# Mutating a minibinder against YndB from Nitrosomonadales

The target is the putative conserved protein YndB (AHSA1/START domain) from Nitrosomonadales.

Target sequence: MSALAPEKPNEIIITRTVKAPIQRVWQMFTQPEHIQHWWGPNGFTNTIFEMDVRVGGLWRYIMHAPANTDGSPGTNYNNWIRYTTLTEPTFMAYEHGGDDPDHAEFNATLTLQDLGDQTQVTLRIILESAAQRKALAEFGAIEGGEQTLARLDAYLTATGNPTEKLLHF

Starting binder sequence: NDSALNYTFNGGMQRYEERVDELEAKANSADAGEMTDEERELLEILLSFSPDSLAFFLVDVEEARRRRRQ

Computed backbone of the complex, before any changes:
Amino acid sequence: MSALAPEKPNEIIITRTVKAPIQRVWQMFTQPEHIQHWWGPNGFTNTIFEMDVRVGGLWRYIMHAPANTDGSPGTNYNNWIRYTTLTEPTFMAYEHGGDDPDHAEFNATLTLQDLGDQTQVTLRIILESAAQRKALAEFGAIEGGEQTLARLDAYLTATGNPTEKLLHF
Amino acid sequence: NDSALNYTFNGGMQRYEERVDELEAKANSADAGEMTDEERELLEILLSFSPDSLAFFLVDVEEARRRRRQ
């Protein structure tokens, strides 16, 4: 679908145009006071222990699942991300893992395309095989990514008008 | 109905856990010879990801698709 490189059989690509300028969207991905509120599928909240946004830096956090249907607390999921490339405000690459700090489970990239008062966000998940892609898609990985980017867009709307904030510069 | 948010995630996690349990039980039983190559590969893949990293992805795919169509 992209006018750039075609999607490879081991990749999941999620794209959304969000209603904010590119530098604001970059802040949403790189500042803990923002990303903690929208990262993850619907219902998730986050606790961030560290977030060092530099090449080789670590973002270590817990994703809190929503309460179970019987009202009991949802499960907590340990996550880490290590940044491998950063080109503000257009691109980052990173490794993503769970509770083992020495084992990355997949790689991802984020690409932001400047469309003026909007930004096209592309999240690309890079897996080891087409079989891994098929399995993750079977369990909702595409839909989960779509929920995450929809939450980003909703968060941008809820936190104000980026154009008004930018006019003070 | 729970909130749509809880249903979507809970269904996905439940499907994942049930599928792993089903495949592991089959692999460890007299029925192991009945596993297809596809089932063996799927079990291997699902065991290769920690549940922690999968939390970023898991949703109830049927419920998510149903809500999108509405």

All structures and effects on binding described here are computed predictions, not measurements.

## Design 1

The binder receives Phe57 to Tyr, Leu58 to Gln and Arg65 to Val. Phe57, in helix 3, packs against target Phe106, Ile125, Leu136 and Ala141. Leu58, in the following loop, touches target Phe139, and Arg65, in helix 4, forms a salt bridge with target Glu143.

Predicted affinity falls sharply, and the starting design remains the running best. No reliable binding arrangement emerges. Polar groups at greasy contacts and the removal of a charge pair could each contribute.

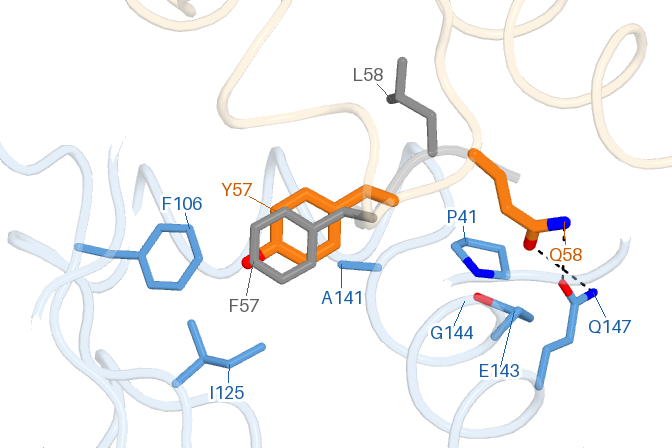
Phe57 to Tyr and Leu58 to Gln, with old side chains gray, new ones orange and target residues, including Phe106, Ile125 and Ala141, blue. In every panel, a dashed line is a polar contact in that particular model; some don't hold up in repeat predictions, and the text doesn't count them.

## Design 2

Binder helix 4 takes Ala64 to Thr and Arg67 to Gln. Ala64 rests against target Glu143, while Arg67 has no consistent partner.

Predicted affinity rises, making this the running best. Thr64 still touches Glu143, and Gln67 stays free. Elsewhere, binder Thr8 gains a hydrogen bond to target Gln147, and binder Asn10 to the backbone of target Ala67. A small shift in docking may be responsible, since the mutated positions gain no partners.

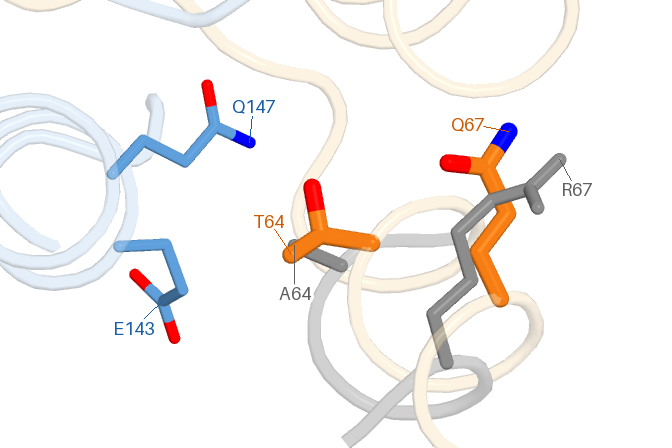
Ala64 to Thr and Arg67 to Gln, with target Glu143 and Gln147.

## Design 3

The mutations are Asn10 to Met in helix 1, with Asp52 to Asn and Ala55 to Val in helix 3. Asn10 bonds to target Ala67, and Ala55 touches target Phe44 and Tyr77. Asp52 hydrogen-bonds to target Asn78 and Asn79 but lies near the like-charged target Asp99.

This design is expected to be a weaker binder and is dropped. Asn52 adds a hydrogen bond to Asp99, but Met10 loses the Ala67 bond. Val55 reaches target Met63, while binder Phe57 leaves target Leu136. The lost bond or crowding at position 55 may outweigh the improved charge match.

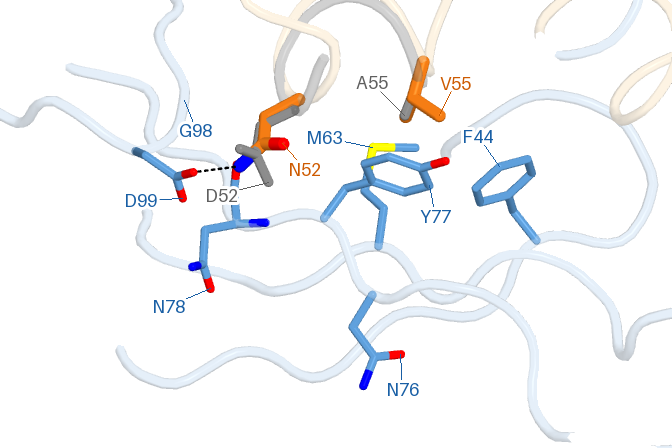
Asp52 to Asn and Ala55 to Val, with target Phe44, Met63, Tyr77 and Asp99.

## Design 4

This design combines Phe9 to Ile in helix 1, Glu41 to Phe in helix 2 and Leu58 to Ile. Phe9 lies against target Phe44, Ala65 and Tyr77. Glu41 touches target Ala131, and Leu58 target Phe139.

Predicted affinity is much lower, so design 2 stays. Phe41 and Ile58 keep their partners, but Ile9 trades Ala65 and Tyr77 for target Gly43 and Pro66. A branched side chain probably cannot replace the flat ring in this aromatic patch, although its effect is not isolated.

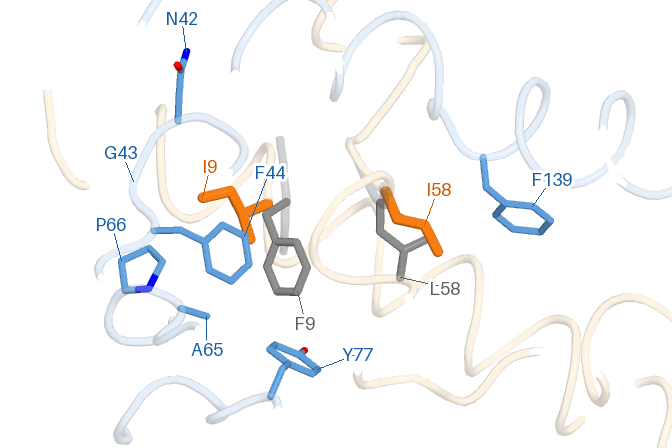
Phe9 to Ile and Leu58 to Ile, with target Phe44, Pro66, Tyr77 and Phe139.

## Design 5

Asp52 to Ala and Ser53 to Thr in helix 3 accompany Val61 to Glu in helix 4. Asp52 bonds to target Asn78 and Asn79, Ser53 bonds to target Glu105, and Val61 touches target Glu143.

The combination is predicted to be tolerated, but does not replace the running best. Ala52 only grazes the target, Thr53 swaps Glu105 for target Leu136, and Glu61 disengages. Relief of the repulsion from target Asp99, along with new contacts from binder Tyr7, may offset these losses.

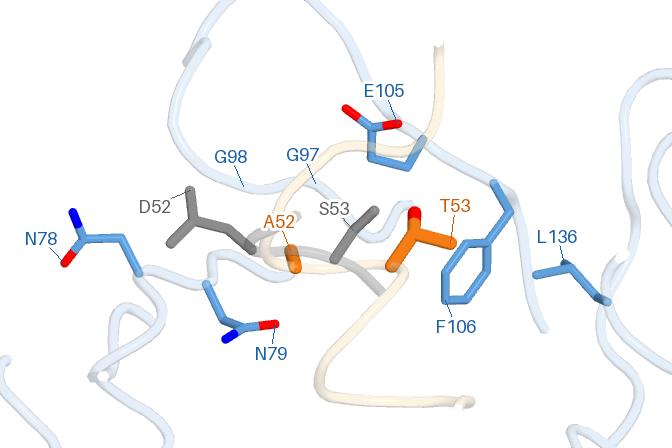
Asp52 to Ala and Ser53 to Thr, with target Asn78, Asn79, Glu105 and Leu136.

## Design 6

The binder takes Leu5 to Gly, Phe56 to Leu and Val59 to Leu. Leu5, in the opening loop, has no lasting contact. Phe56, in helix 3, meets target Trp39, His96 and Leu123. Val59, in the following loop, nestles against target Pro41, Gly140, Glu143 and Gly144, with a backbone hydrogen bond to target Phe139.

The set is predicted to be severely damaging and is discarded. Gly5 stays free, and Leu56 gains target Met63 but loses His96 and Leu123. Leu59 keeps the backbone bond but leaves Pro41 and Gly140. Plausibly, leucine is too small at 56 and too long at 59.

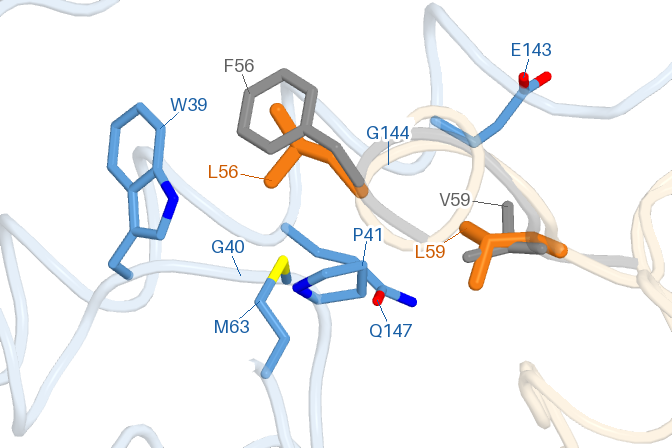
Val59 to Leu and Phe56 to Leu, with target Trp39, Pro41, Met63 and Gly144.

## Design 7

Leu5 to Ala is paired with Phe57 to Met. Leu5 lacks a regular partner, whereas Phe57 occupies the pocket formed by target Phe106, Ile125, Leu136 and Ala141.

Predicted affinity is essentially unchanged, and design 2 is kept. Ala5 stays free, and Met57 holds only Phe106 and Ala141. Binder Leu54 now packs against Leu136, which may compensate for the missing ring.

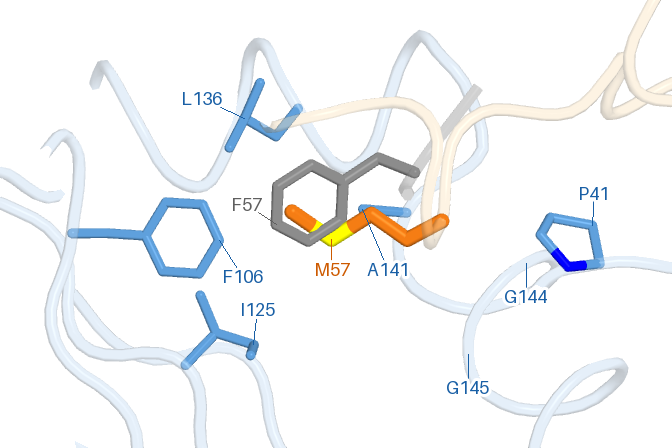
Phe57 to Met, with target Phe106, Ile125, Leu136 and Ala141.

## Design 8

The mutations are Ile45 to Val in helix 2, Val59 to Met and Val61 to Leu. Ile45 touches target Ala131 and Gln132, Val59 sits by target Pro41 and Gly140 with its backbone bonded to target Phe139, and Val61 meets target Glu143.

This design is expected to be a far weaker binder and is set aside. Val45 keeps its partners, and Leu61 moves to Phe139. Met59 loses Pro41, Glu143 and the backbone bond. Together with design 6, this suggests little room for a longer side chain at 59.

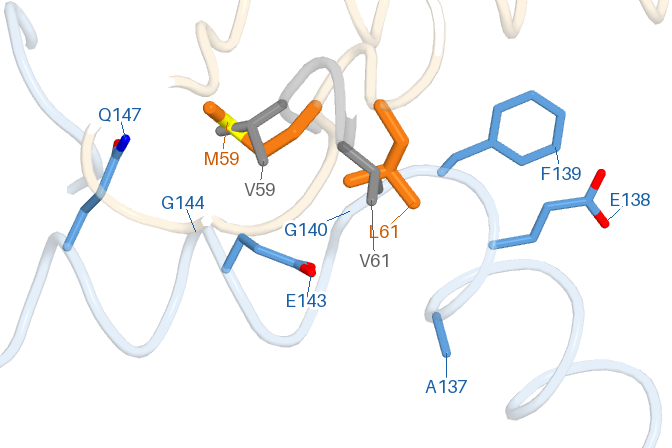
Val59 to Met and Val61 to Leu, with target Phe139, Gly140, Glu143 and Gly144.

## Design 9

Phe9 to His joins Phe49 to Leu, in the loop after helix 2. Phe9 contacts target Phe44, Ala65 and Tyr77, and Phe49 contacts target Glu105, Gln132 and Leu136.

Predicted affinity falls, and neither mutation is kept. His9 hydrogen-bonds to Tyr77 but leaves Ala65, while Leu49 no longer reaches Glu105. Reduced nonpolar coverage likely costs more than the new bond returns.

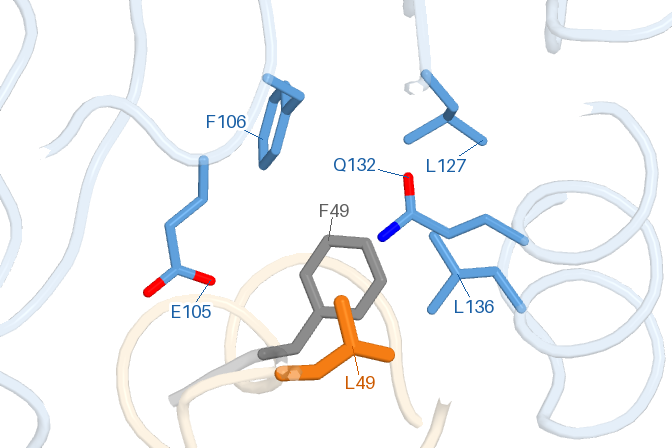
Phe49 to Leu, with target Glu105, Gln132 and Leu136.

## Design 10

This design carries Asn10 to Thr, Ala55 to Leu and Arg68 to Tyr. Asn10 bonds to target Ala67, Ala55 fits against target Phe44 and Tyr77, and Arg68, in helix 4, pairs with target Glu146.

Predicted affinity is lower, leaving design 2 in place. The hydrogen bond and salt bridge disappear, and Leu55 merely brushes Tyr77. Binder Ser50 and Ser53 also lose hydrogen bonds to target Glu105, suggesting that the bulkier residue at 55 displaces helix 3.

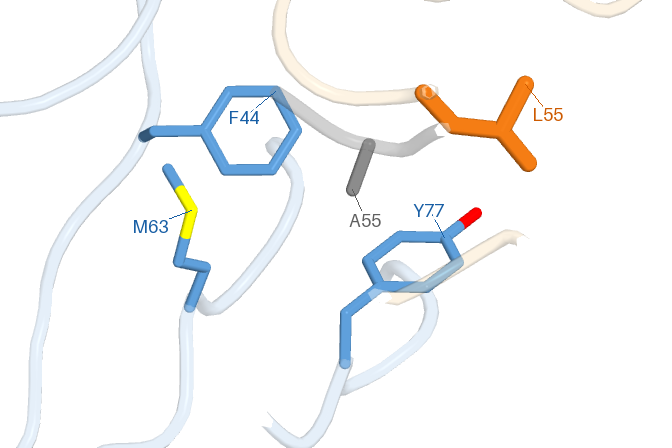
Ala55 to Leu, with target Phe44, Met63 and Tyr77.

## Design 11

Asp2 to Leu, in the opening loop, accompanies Ser53 to Thr and Leu54 to Met in helix 3. Asp2 has no regular contact, Ser53 bonds to target Glu105, and Leu54 grazes target Leu136.

This design is expected to be a stronger binder and becomes the running best. Leu2 stays free, Thr53 keeps the bond while adding target Gly97, and Met54 settles against Leu136. Closer packing probably helps, although Thr53 lost its Glu105 bond in design 5, so any benefit seems to depend on its neighbors.

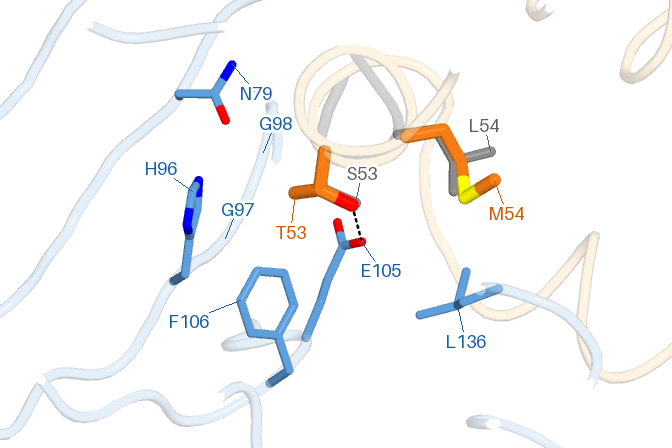
Ser53 to Thr and Leu54 to Met, with target Gly97, Glu105 and Leu136.

## Design 12

Arg15 to Lys and Val20 to Lys in helix 1 join Asp52 to Ser. Arg15 skims target Phe139, and Val20 has no stable partner. Asp52 bonds to target Asn78 and Asn79, close to target Asp99.

The set is predicted to be advantageous and is carried forward as the running best. Neither lysine adds a contact. Ser52 preserves the existing bonds and replaces the repulsion from Asp99 with a hydrogen bond. This is a plausible source of the gain, though Asn52 did the same in design 3 without rescuing that combination.

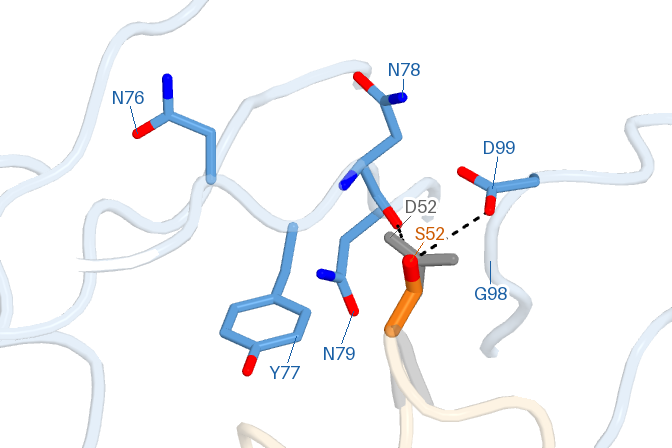
Asp52 to Ser, with target Tyr77, Asn78, Asn79 and Asp99.

## Design 13

Leu5 to Ala is combined with Met54 to Leu. Leu5 has no persistent contact, and Met54 rests on target Leu136.

Predicted affinity falls, so design 12 stays. Leu54 scarcely reaches Leu136. Ala5 touches target Asn42, but binder Tyr7 lets go of target Asn42, Gly43 and Pro66. Either the looser helix 3 packing or the rearranged loop could be responsible.

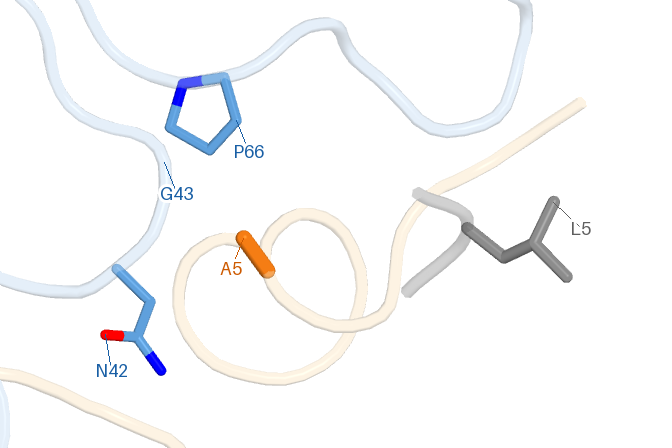
Leu5 to Ala, with the old binder laid onto the new pose beside target Asn42, Gly43 and Pro66.

## Design 14

Leu5 to Ala and Phe57 to Met return, now on design 12. Leu5 is unengaged, and Phe57 contacts target Phe106, Ile125, Leu136 and Ala141.

The pair is predicted to be damaging here and is dropped. Met57 keeps the pocket contacts, while Ala5 meets target Asn42 and binder Tyr7 again leaves its patch. That loss may explain the difference from design 7, which shows that the same mutations can fare differently in another background.

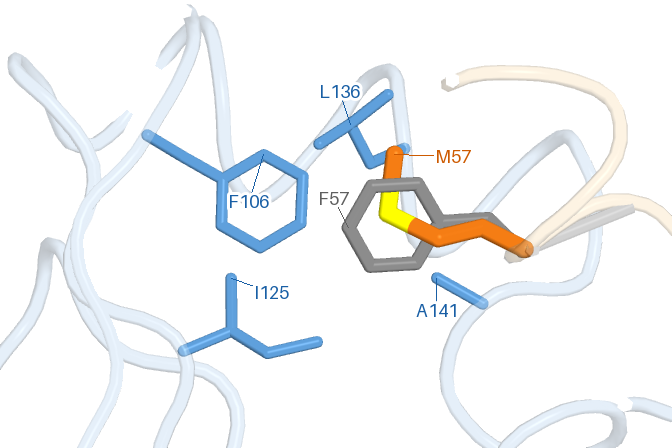
Phe57 to Met, with target Phe106, Ile125, Leu136 and Ala141.

## Design 15

Helix 3 takes Pro51 to Arg and Phe57 to Met. Pro51 lightly touches target Tyr77, and Phe57 sits in the pocket by target Phe106.

Predicted affinity is lower, and the running best stands. The mutated positions keep their contacts, although binder Phe9 loses target Pro66. The contacts explain little, but flexible methionine may fill the pocket less well than a ring in this background.

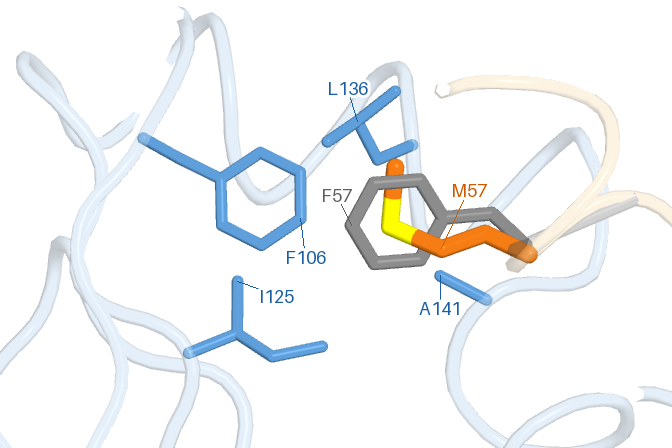
Phe57 to Met, with target Phe106, Ile125, Leu136 and Ala141.

## Design 16

Pro51 to Arg is paired with Val61 to Arg. Pro51 grazes target Tyr77, and Val61 lies against target Glu143.

Predicted affinity holds level, and design 12 is retained. Arg51 packs against Tyr77, and Arg61 forms a salt bridge with Glu143 while binder Arg65 loses its own. The charge pair appears to be relocated with no net gain.

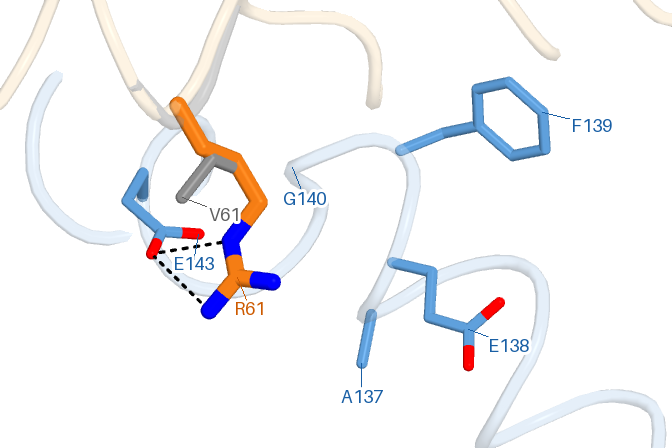
Val61 to Arg, with target Glu138, Gly140 and Glu143.

## Design 17

Ser52 to Tyr and Phe56 to Gln alter helix 3. Ser52 bonds to target Asn78, Asn79 and Asp99, and Phe56 lies among target Trp39, Met63 and His96.

Predicted affinity falls steeply, and both are discarded. Tyr52 touches target Tyr77 and Asp99 but loses the hydrogen bonds. Gln56 bonds to Asn79 while leaving Trp39 and His96. Bulk in a tight polar site and polarity in an aromatic pocket are both likely liabilities.

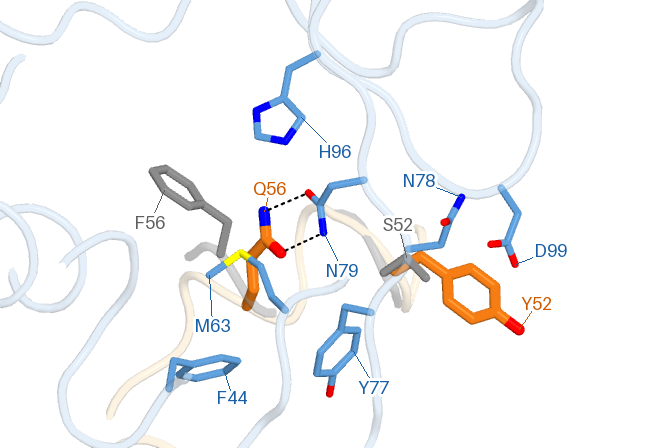
Phe56 to Gln and Ser52 to Tyr, with target Met63, Asn79, His96 and Asp99.

## Design 18

The mutations are Asn10 to Phe, Leu46 to Ile in helix 2 and Pro51 to Thr. Asn10 bonds to target Ala67, Leu46 touches target Phe139, and Pro51 brushes target Tyr77.

The set is predicted to be tolerated, without displacing the running best. Ile46 and Thr51 keep their partners. Phe10 gives up the hydrogen bond but packs against target Pro66, apparently a roughly even exchange.

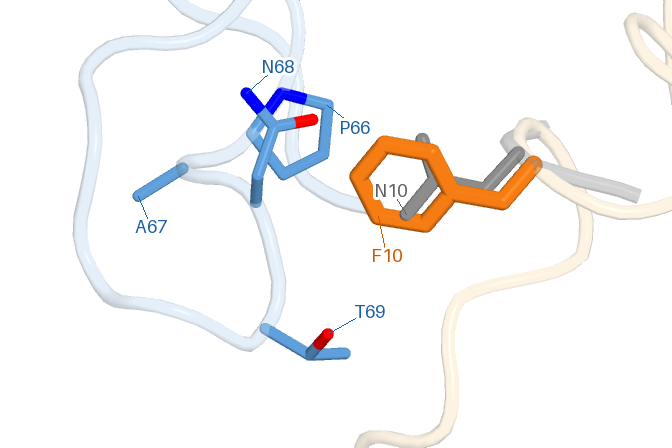
Asn10 to Phe, with target Pro66, Ala67 and Asn68.

## The final design

Design 12 is the best overall, with a confidently modelled interface and much higher predicted affinity than the start. It carries Asp2 to Leu, Arg15 to Lys, Val20 to Lys, Asp52 to Ser, Ser53 to Thr, Leu54 to Met, Ala64 to Thr and Arg67 to Gln.

Final binder sequence: NLSALNYTFNGGMQKYEERKDELEAKANSADAGEMTDEERELLEILLSFSPSTMAFFLVDVEETRRQRRQ

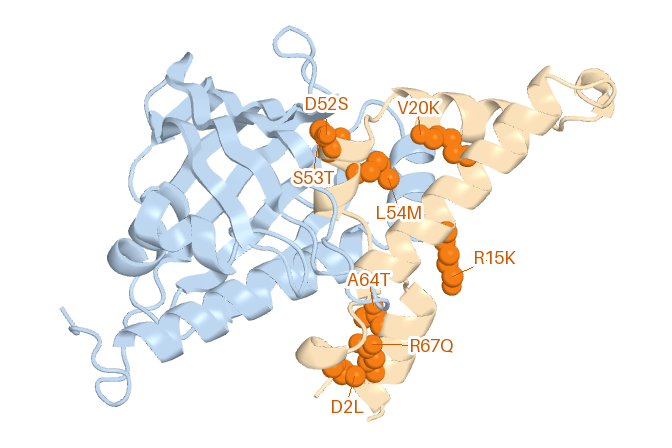
The final complex, with the target pale blue, the binder pale orange and side chains that differ from the start as orange spheres.

## What the target wants from a binder

Because every design combines mutations, these preferences are inferences. The predictions favor an interface centered on binder helix 3 and its flanking loops, with phenylalanines at 56 and 57 filling the pockets by target Trp39 and Phe106. Binder Phe9 covers target Phe44 and Tyr77, while binder Phe49 and Met54 cover target Leu136. Compact residues suit the tight sites: Ala55 against target Phe44, and Val59 against target Pro41 and Gly140.

Among polar contacts, the predictions favor a small, uncharged hydrogen-bonding residue at 52 beside target Asp99, hydroxyls at 50 and 53 for target Glu105, and helix 4 arginines for target Glu143 and Glu146. Binder positions 10, 51 and 61 accept some variation. The predictions disfavor bulk at 52, 55 and 59, negative charge beside Asp99, and smaller or more polar replacements for the phenylalanines, with methionine at 57 tolerated only in an earlier background.